Scientist: The target is the nuclease-related domain-containing protein from Lysinibacillus, and the binder is a small designed protein.
Target sequence: MFIKPYEEAKMTLGLRALARRLTSKHPLYDQITRELLQAEAGEHGEKFIMKQLEKLSFVRGIHVLHNISLQRPFPMQLDIVVITKYEVIIIESKNIKGEVELKNRPRQMIRTLETGERRVFHHPEVQLEEYMYNLKEFFNQNQIEVPVHGIIVFFFNNARIEYEDSLFPVLMAREVTGYLQQRSLKTKTIDSQSISALLVQHHKPYELFPLCRYYGIEIDAIQTGVICPECQIGQMQWLKMKWICSSCLYSNKKAHKCALQDYGMLINKGITNSQAQHFLRLNNRHTIKRMLMTSCYRKESASKRREYQILL
Starting binder sequence: RRYRLINSDLDVEFFEDDGRLFAFVFLDGDTLFVRFYRIDGNLYRAILRYDGEVYILDAERER

In silico complex, binder last:
Amino acid sequence: MFIKPYEEAKMTLGLRALARRLTSKHPLYDQITRELLQAEAGEHGEKFIMKQLEKLSFVRGIHVLHNISLQRPFPMQLDIVVITKYEVIIIESKNIKGEVELKNRPRQMIRTLETGERRVFHHPEVQLEEYMYNLKEFFNQNQIEVPVHGIIVFFFNNARIEYEDSLFPVLMAREVTGYLQQRSLKTKTIDSQSISALLVQHHKPYELFPLCRYYGIEIDAIQTGVICPECQIGQMQWLKMKWICSSCLYSNKKAHKCALQDYGMLINKGITNSQAQHFLRLNNRHTIKRMLMTSCYRKESASKRREYQILL
Amino acid sequence: RRYRLINSDLDVEFFEDDGRLFAFVFLDGDTLFVRFYRIDGNLYRAILRYDGEVYILDAERER
Repeated sequence: MFIKPYEEAKMTLGLRALARRLTSKHPLYDQITRELLQAEAGEHGEKFIMKQLEKLSFVRGIHVLHNISLQRPFPMQLDIVVITKYEVIIIESKNIKGEVELKNRPRQMIRTLETGERRVFHHPEVQLEEYMYNLKEFFNQNQIEVPVHGIIVFFFNNARIEYEDSLFPVLMAREVTGYLQQRSLKTKTIDSQSISALLVQHHKPYELFPLCRYYGIEIDAIQTGVICPECQIGQMQWLKMKWICSSCLYSNKKAHKCALQDYGMLINKGITNSQAQHFLRLNNRHTIKRMLMTSCYRKESASKRREYQILL
Repeated sequence: RRYRLINSDLDVEFFEDDGRLFAFVFLDGDTLFVRFYRIDGNLYRAILRYDGEVYILDAERER
């Protein structure tokens, strides 16, 4: 059933790390925080749809994939992919509240708030058409002929959606399982298991790491240290072979692993012992070496430089 | 199960996930995701930074 279950996106993890380590006085702090909050909202909508799809767990030959990112033939980020006995279905989710009008000439999505304020968004039909074309081409290049279909799903039940014509069904999130169960397309059967495995095999998580380079943020603007995973605020100190939070007193032997993940997402996947001493605020070469050896890959005699690789 | 803001008129939709309280906050056409933390009894707080403004949002759990 769920071949690739719901998983938080790499970009969201990176944005969270960046927002946590960037001072609130930084010129980009508000932008980064907004982007994080918006990403988390969108992912919660996808999580809800994935949970609704659990109602199909008794239907044989259905596979569900969350967040498939393909690079070829062109980059595409598919929110949810459902593979039946007959077809591949792309679910494009929208997390928009208010009165929504989907227009055709030009194709625009217009949202009107209760205040009367109107805002124009890209029409979801346009992106879905592109993804369908790209996914069909992906299958063709892998010598697979399968029907590809798409649906547009609005998460909020209290959104009011108006449209005249659409190339794709427009559904509320709670309608998705009923739509899929009642779908009448019964053509030549496909090998849904092999197709789902192919998509997973080619999945490459979307991320723009390192984020400091992407946003143009100076590395010295990034707060160093091991941040407490329990309170999310306190700095941890390495004492008696464990990390202890100076604020809430939570202790953890492996908290440096999360901090090294932050370094890899924000600064560089490659890290030296000296860089790790600075970033973890722990001036102990031997302790840092042990932490790097157990937390990173590609460590020994890498050329002339002892550089460790952080696996993201 | 039901929550309401007690110190703000912001448009929000609350939900619980894994024993934690969250909300979607609708501000200036954006949909934002905010977590509330329990501070006392049925009282919860979130701090939202949006476009240079800081919102302290208090929510109360209804019966």
Everything we say about structures and effects comes from a structural model: likely, but computed rather than measured, and still unverified. Take the first variant, Phe24→Ala with Asp28→Tyr. Should I expect it to leave binding to the target intact, or change it?

Colleague: Change it, for the worse, according to the prediction. Phe24, on the binder's third strand, lies against the target's Ala41, His44, Phe155 and Phe156. Asp28, in a loop, has only marginal contact with the target's Arg119. The variant's own pose is too uncertain to read new contacts from. Ala24 probably offers too little surface to that aromatic patch, but the two mutations can't be separated. The starting design remains the running best.

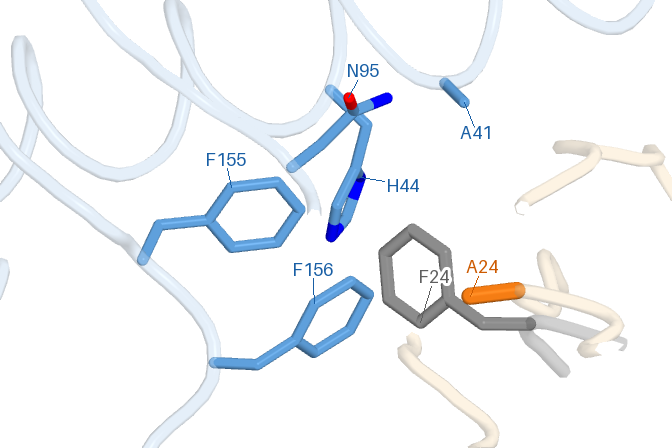
Close-up of Phe24→Ala, with the old side chain in gray, the new one in orange and the target's Ala41, His44, Asn95, Phe155 and Phe156 in blue. Dashes in these pictures mark polar contacts in a single prediction; the text follows the consensus of the predictions, so the two can differ.

Scientist: Now the same two positions with Phe24→Trp and Asp28→Glu. Could that cost the binder some of its grip on the target?

Colleague: Yes, the predicted grip loosens. Phe24 starts with the same four target neighbors, and Asp28 with the same slight touch on Arg119. Again, the model doesn't place the variant reliably. Trp24 stays aromatic, so lost greasiness is no explanation; its larger size may suit the site poorly. Glu28 could also contribute. The running best is unchanged.

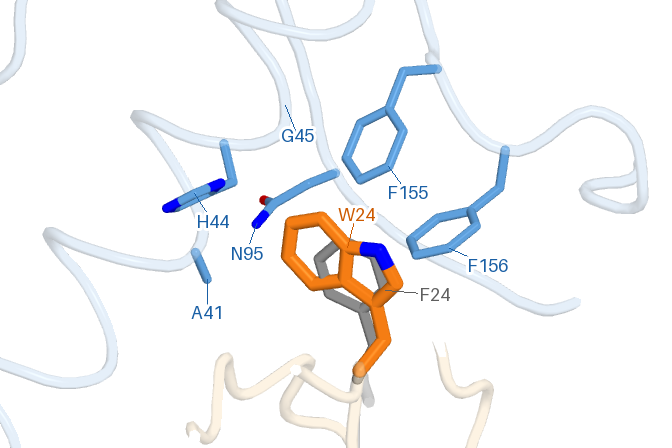
Close-up of Phe24→Trp beside the target's Ala41, His44, Gly45, Asn95, Phe155 and Phe156.

Scientist: Next, two mutations on the fourth strand: Thr31→Leu and Phe33→Tyr. Judge the variant: does binding to the target drop?

Colleague: Yes, it's predicted to drop. Thr31's side chain hydrogen-bonds to the backbone of the target's Asn95 and rests on its Phe156. Phe33 shares a backbone-to-backbone hydrogen bond with the target's Leu37 and covers its Glu40, Ala41 and His44. The new contacts can't be read with confidence. Leu31 has no polar group to replace Thr31's hydrogen bond, which may be part of the loss. The starting design stays in front.

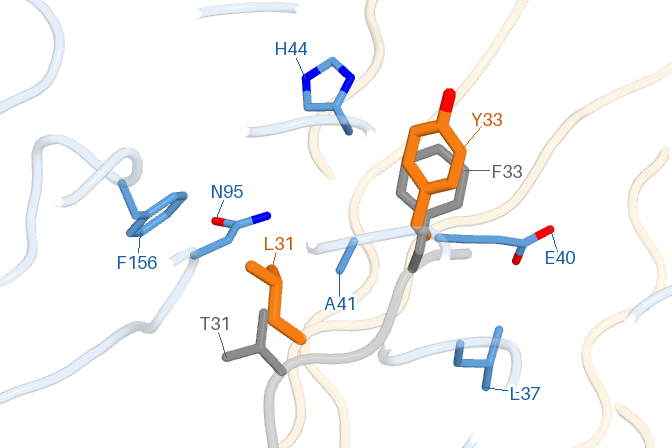
Close-up of Phe33→Tyr and Thr31→Leu near the target's Leu37, Glu40, Ala41, His44, Asn95 and Phe156.

Scientist: What about Leu32→Ile with Leu48→Ile? Does that reduce how well the binder holds onto the target?

Colleague: Yes, the predicted hold is reduced. Leu32, on strand four, sits against the target's Leu37; Leu48, on strand six, only grazes that same residue. The variant has no dependable pose. Ile is about as greasy as Leu, so the difference may lie in side-chain shape, though the contacts don't settle it. The running best stands.

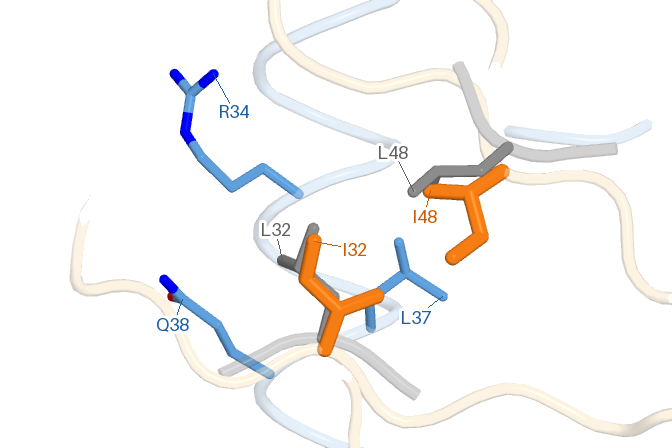
Close-up of Leu32→Ile and Leu48→Ile, with the target's Arg34, Leu37 and Gln38.

Scientist: If Glu13→Leu and Leu32→Val were made, would you call the result a stronger or weaker binder?

Colleague: Weaker, by prediction. Glu13, on strand two, forms a salt bridge with the target's Lys97, a hydrogen bond to its Asn158 and a contact with its Phe156. Leu32 again covers the target's Leu37. The replacements aren't placed confidently, but Leu13 has no charge with which to pair Lys97, a plausible cost. Val32 may add to it. Neither mutation is kept.

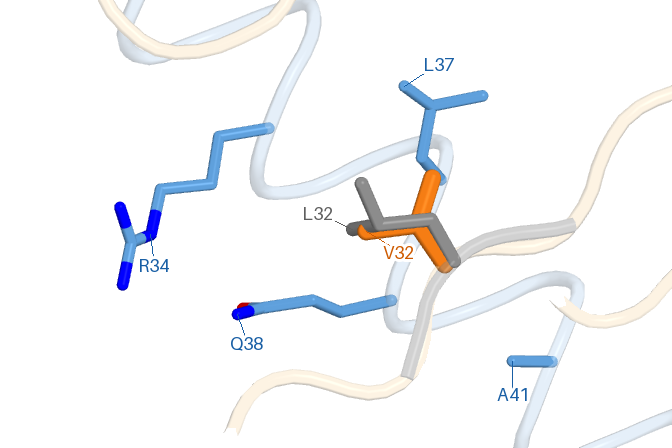
Close-up of Leu32→Val with the target's Arg34, Leu37, Gln38 and Ala41.

Scientist: Then Phe26→Trp with Leu32→Asp. Should I expect binding to stay intact, or change?

Colleague: Change, for the worse, in the model's estimate. Phe26, on strand three, touches the target's Lys97 and Phe156, while Leu32 meets its Leu37. There is no trustworthy pose for the variant. A charged Asp32 is an unlikely partner for greasy Leu37, though Trp26 could also be at fault. The starting design is still the one to build on.

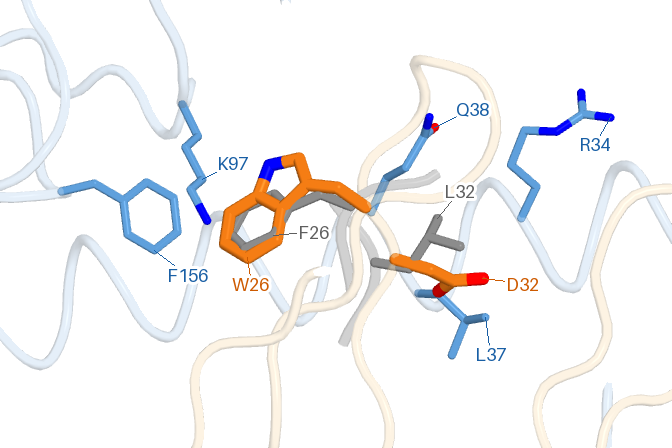
Close-up of Phe26→Trp and Leu32→Asp, the variant laid onto the earlier design's pose, with the target's Arg34, Leu37, Gln38, Lys97 and Phe156.

Scientist: Phe33→Tyr again, this time with Phe15→Leu. Could this pair cost the binder some grip?

Colleague: No, the predicted grip stays about as before. Leu15, on strand two, still covers the target's His44, as Phe15 did. Tyr33 keeps the backbone pairing with the target's Leu37 and the contacts with Glu40, Ala41 and His44. Preserved contacts fit an unchanged result. With no gain, the pair isn't carried forward.

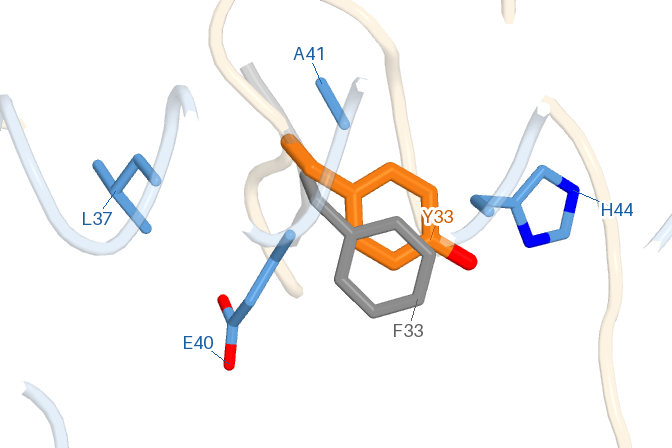
Close-up of Phe33→Tyr beside the target's Leu37, Glu40, Ala41 and His44.

Scientist: A single mutation now, in the loop after strand three: Gly29→Glu. Does binding to the target drop?

Colleague: No, it climbs, by prediction. Gly29 offers only a backbone hydrogen bond to the target's Arg111. Glu29 gives that up but lies against the target's Phe121, and neighboring Asp28 now makes a backbone bond to Arg111. Val12 gains one to the target's Lys97. On the debit side, Thr31 loses Phe156, and Asp28 sits near the like-charged Glu117 of the target. The gain may come from Glu29 having a side chain to make contact, where Gly has none. This variant becomes the running best.

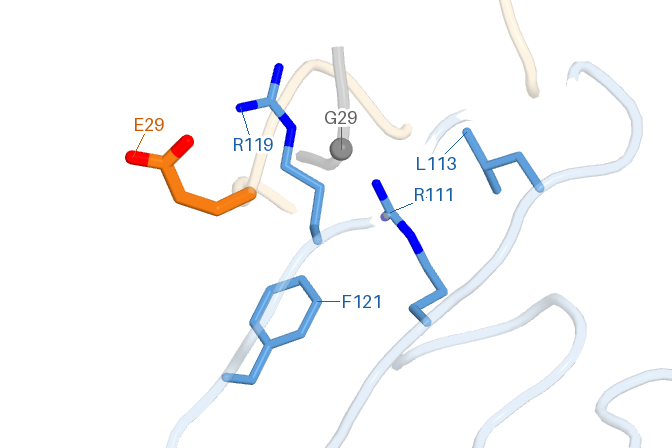
Close-up of Gly29→Glu with the target's Arg111, Leu113, Arg119 and Phe121.

Scientist: On that background, does Phe24→Gln with Gly52→Arg reduce the binder's hold?

Colleague: Yes, and the predicted reduction is large. Phe24 lies against the target's Ala41, His44, Phe155 and Phe156; Gly52, in a loop, makes a backbone hydrogen bond to the target's Asp30. The variant's contacts can't be read reliably. Polar Gln24 is probably a poor match for the two Phe residues, but Arg52 may share the blame. The Glu29 design remains the running best.

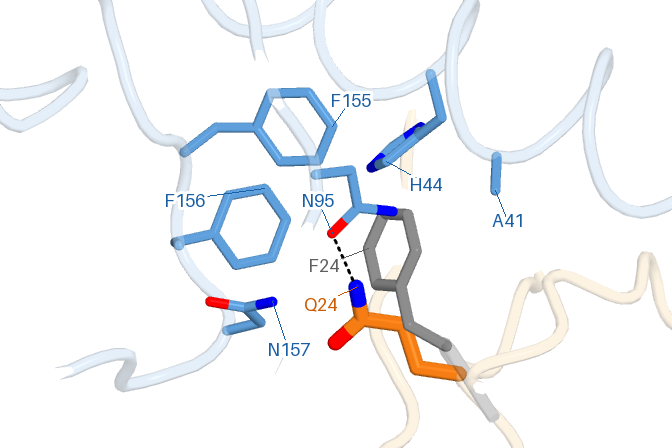
Close-up of Phe24→Gln near the target's Ala41, His44, Asn95, Phe155, Phe156 and Asn157.

Scientist: If Asp30→Asn and Asp51→Ser were made, would the binder be stronger or weaker?

Colleague: Weaker, the model predicts. The binder's Asp30, on strand four, hydrogen-bonds to the target's Gln38. Asp51, in a loop, forms a salt bridge with the target's Arg34. No confident contacts are available for the variant. Asn30 is still polar but loses Asp's negative charge, which might matter; the pairing hides each mutation's share. Both are dropped.

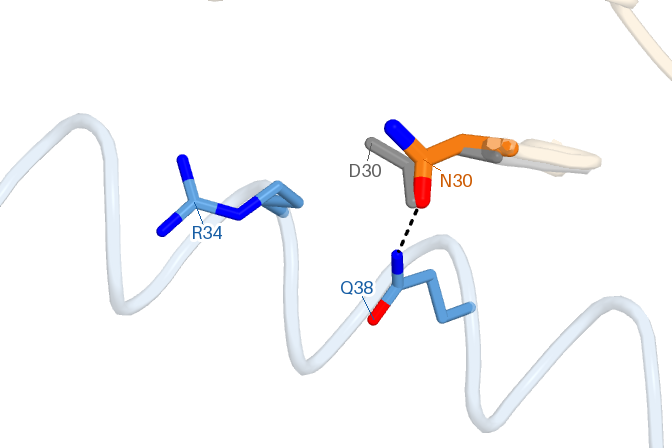
Close-up of the binder's Asp30→Asn with the target's Arg34 and Gln38.

Scientist: Back to position 33, with Phe33→Leu alone. Does binding stay intact, or change?

Colleague: It changes for the better, in the prediction. Leu33 keeps the backbone pairing with the target's Leu37 and the contacts with Glu40 and Ala41, but no longer reaches His44. Elsewhere, the binder's Asp17 loses its salt bridge with the target's Lys47. Those contacts show losses only, so they don't explain the gain. Leu33 joins Glu29 in the running best.

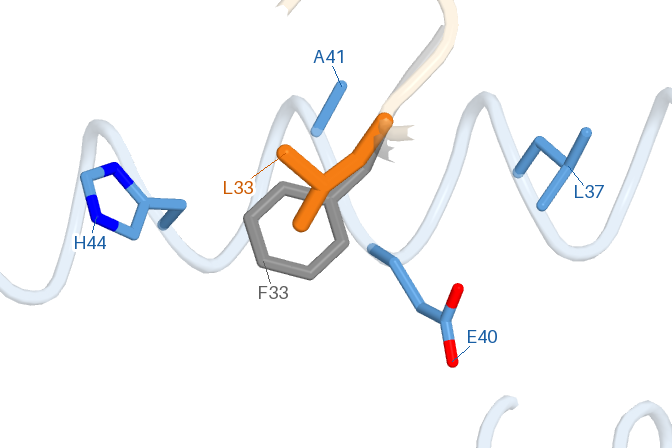
Close-up of Phe33→Leu with the target's Leu37, Glu40, Ala41 and His44.

Scientist: Could Asp11→Ala with Asp51→Asn cost the binder some of its grip?

Colleague: No, the grip tightens, by prediction. Asp11, in a loop, has a salt bridge with the target's Lys97; Ala11 instead touches its Leu113. Asn51 loses Asp51's salt bridge with the target's Arg34 and barely meets it. Glu13 also loses its hydrogen bond to the target's Asn158. Small, greasy Ala11 may suit Leu113, but that hardly accounts for a gain despite lost salt bridges. Both mutations enter the running best, with their credit unseparated.

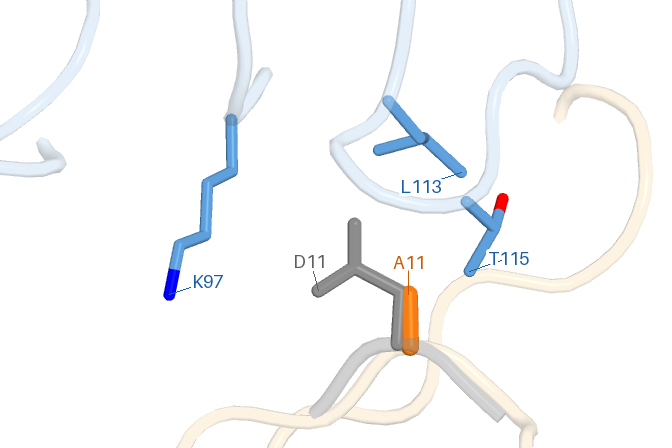
Close-up of Asp11→Ala near the target's Lys97, Leu113 and Thr115.

Scientist: Judge Leu27→Ile with Asp40→Ser: does binding drop?

Colleague: No, it's predicted to hold roughly steady. Leu27, on strand three, and Asp40, on strand five, have no steady contact with the target, and neither do their replacements. That fits the small effect. The running best stays as it was.

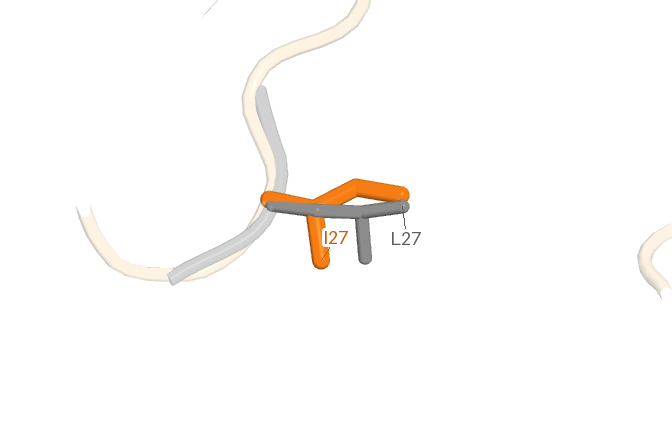
Close-up of Leu27→Ile, where no target residue is close enough to be drawn.

Scientist: Does Asp28→Glu with Asn51→Leu weaken the hold?

Colleague: Yes, by a wide margin in the prediction. Asp28 has a salt bridge with the target's Arg119 and backbone hydrogen bonds to its Arg111 and Arg119. Glu28 keeps only the Arg111 bond and crowds the target's Glu117, where like charges probably repel. Leu51 barely touches the target's Arg34, just as Asn51 did. Glu29 gains a salt bridge with Arg34 but leaves Phe121, and Ala11 leaves Leu113. The evidence points toward Glu28 without isolating it. Neither mutation is retained.

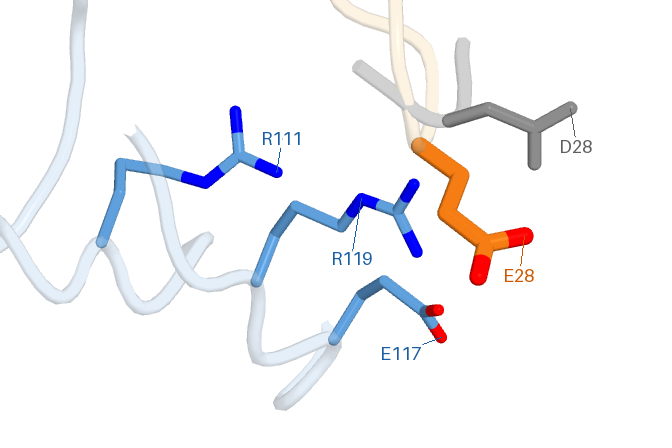
Close-up of Asp28→Glu with the target's Arg111, Glu117 and Arg119.

Scientist: Would Val12→Ala and Phe36→Ser make a stronger or weaker binder?

Colleague: Stronger, as predicted. Val12, on strand two, only brushes the target's Lys97, and Ala12 has no steady contact. Position 36, in a loop, has none before or after. Elsewhere, Thr31 regains the target's Phe156, and Arg49 hydrogen-bonds to the backbone of its Ser24. Those gains may help, but how the mutations produce them is unclear. Both are carried forward.

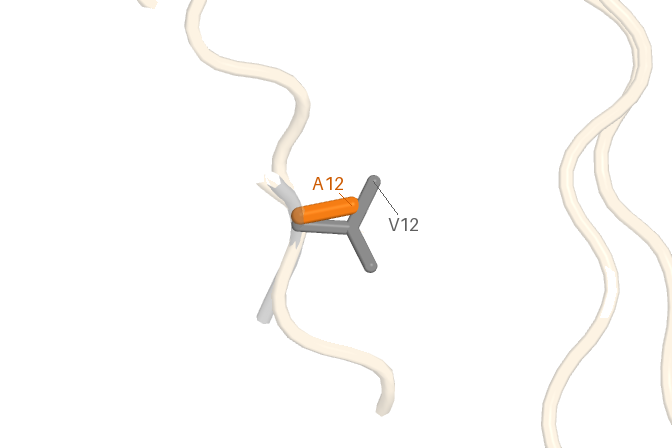
Close-up of Val12→Ala, with no target residue close enough to be drawn.

Scientist: And Phe15→Ser with Gly52→Asn: intact, or changed?

Colleague: Changed, much for the worse, by prediction. Phe15 covers the target's His44, whereas Ser15 has no steady target contact; its small, polar side chain is a likely reason. Asn52 keeps Gly52's backbone hydrogen bond to the target's Asp30. New contacts appear from Glu13 to the target's Lys97, Asp18 to its Lys51 and Phe22 to its His44, yet they don't rescue the prediction. The running best is unchanged.

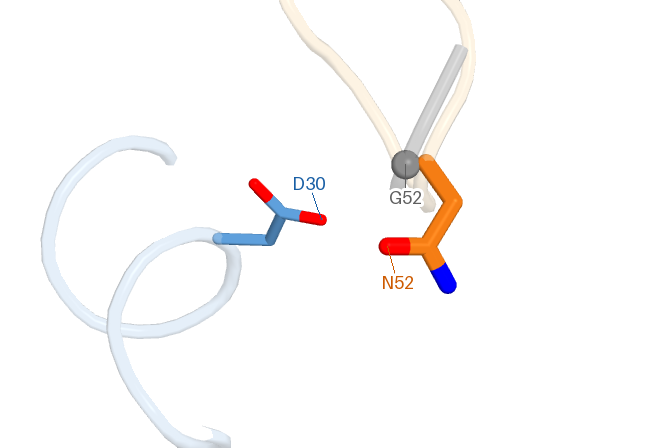
Close-up of Gly52→Asn with the target's Asp30.

Scientist: Which design is best overall, then?

Colleague: The one carrying Ala11, Ala12, Glu29, Leu33, Ser36 and Asn51, predicted to bind far better than the start.
Final binder sequence: RRYRLINSDLAAEFFEDDGRLFAFVFLDEDTLLVRSYRIDGNLYRAILRYNGEVYILDAERER

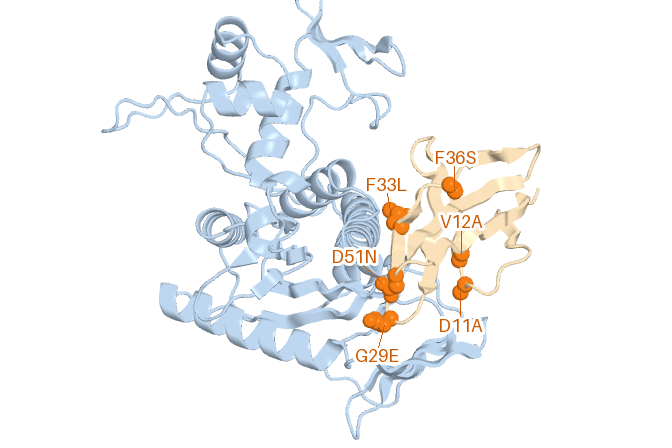
The whole final complex, with the target in pale blue, the binder in pale orange and the side chains that differ from the start as orange spheres.

Scientist: So what does this target want from a binder?

Colleague: The predictions favor a greasy center with well-placed charges around it. Phe24 serves the target's Ala41, His44, Phe155 and Phe156; Ala, Trp and Gln there all came in weaker variants. Leu32 serves Leu37, and Ile, Val and Asp fared no better. Each of those mutations had a partner, so the lesson is strong but not isolated. Position 33 favors Leu over Phe, a clean single-mutation result. Position 15 seems to need a greasy side chain: Leu was tolerated alongside Tyr33, while Ser appeared in a much weaker pair.

Around that center, keep Asp28 for the target's Arg119, since Tyr and Glu both came in weaker variants, and Glu29 for Phe121, another single-mutation gain. Glu13 facing Lys97, Phe26 against Phe156, Asp30 bonding Gln38 and Thr31 bonding Asn95 also look worth keeping, on thinner, paired evidence. Gly52 is safest left alone.

Avoid shrinking or adding polarity at the greasy positions, and avoid lengthening Asp28. Don't simply count contacts, either: Ala11 with Asn51 is predicted to help despite lost salt bridges, while Ser15 with Asn52 is predicted to hurt despite new contacts elsewhere.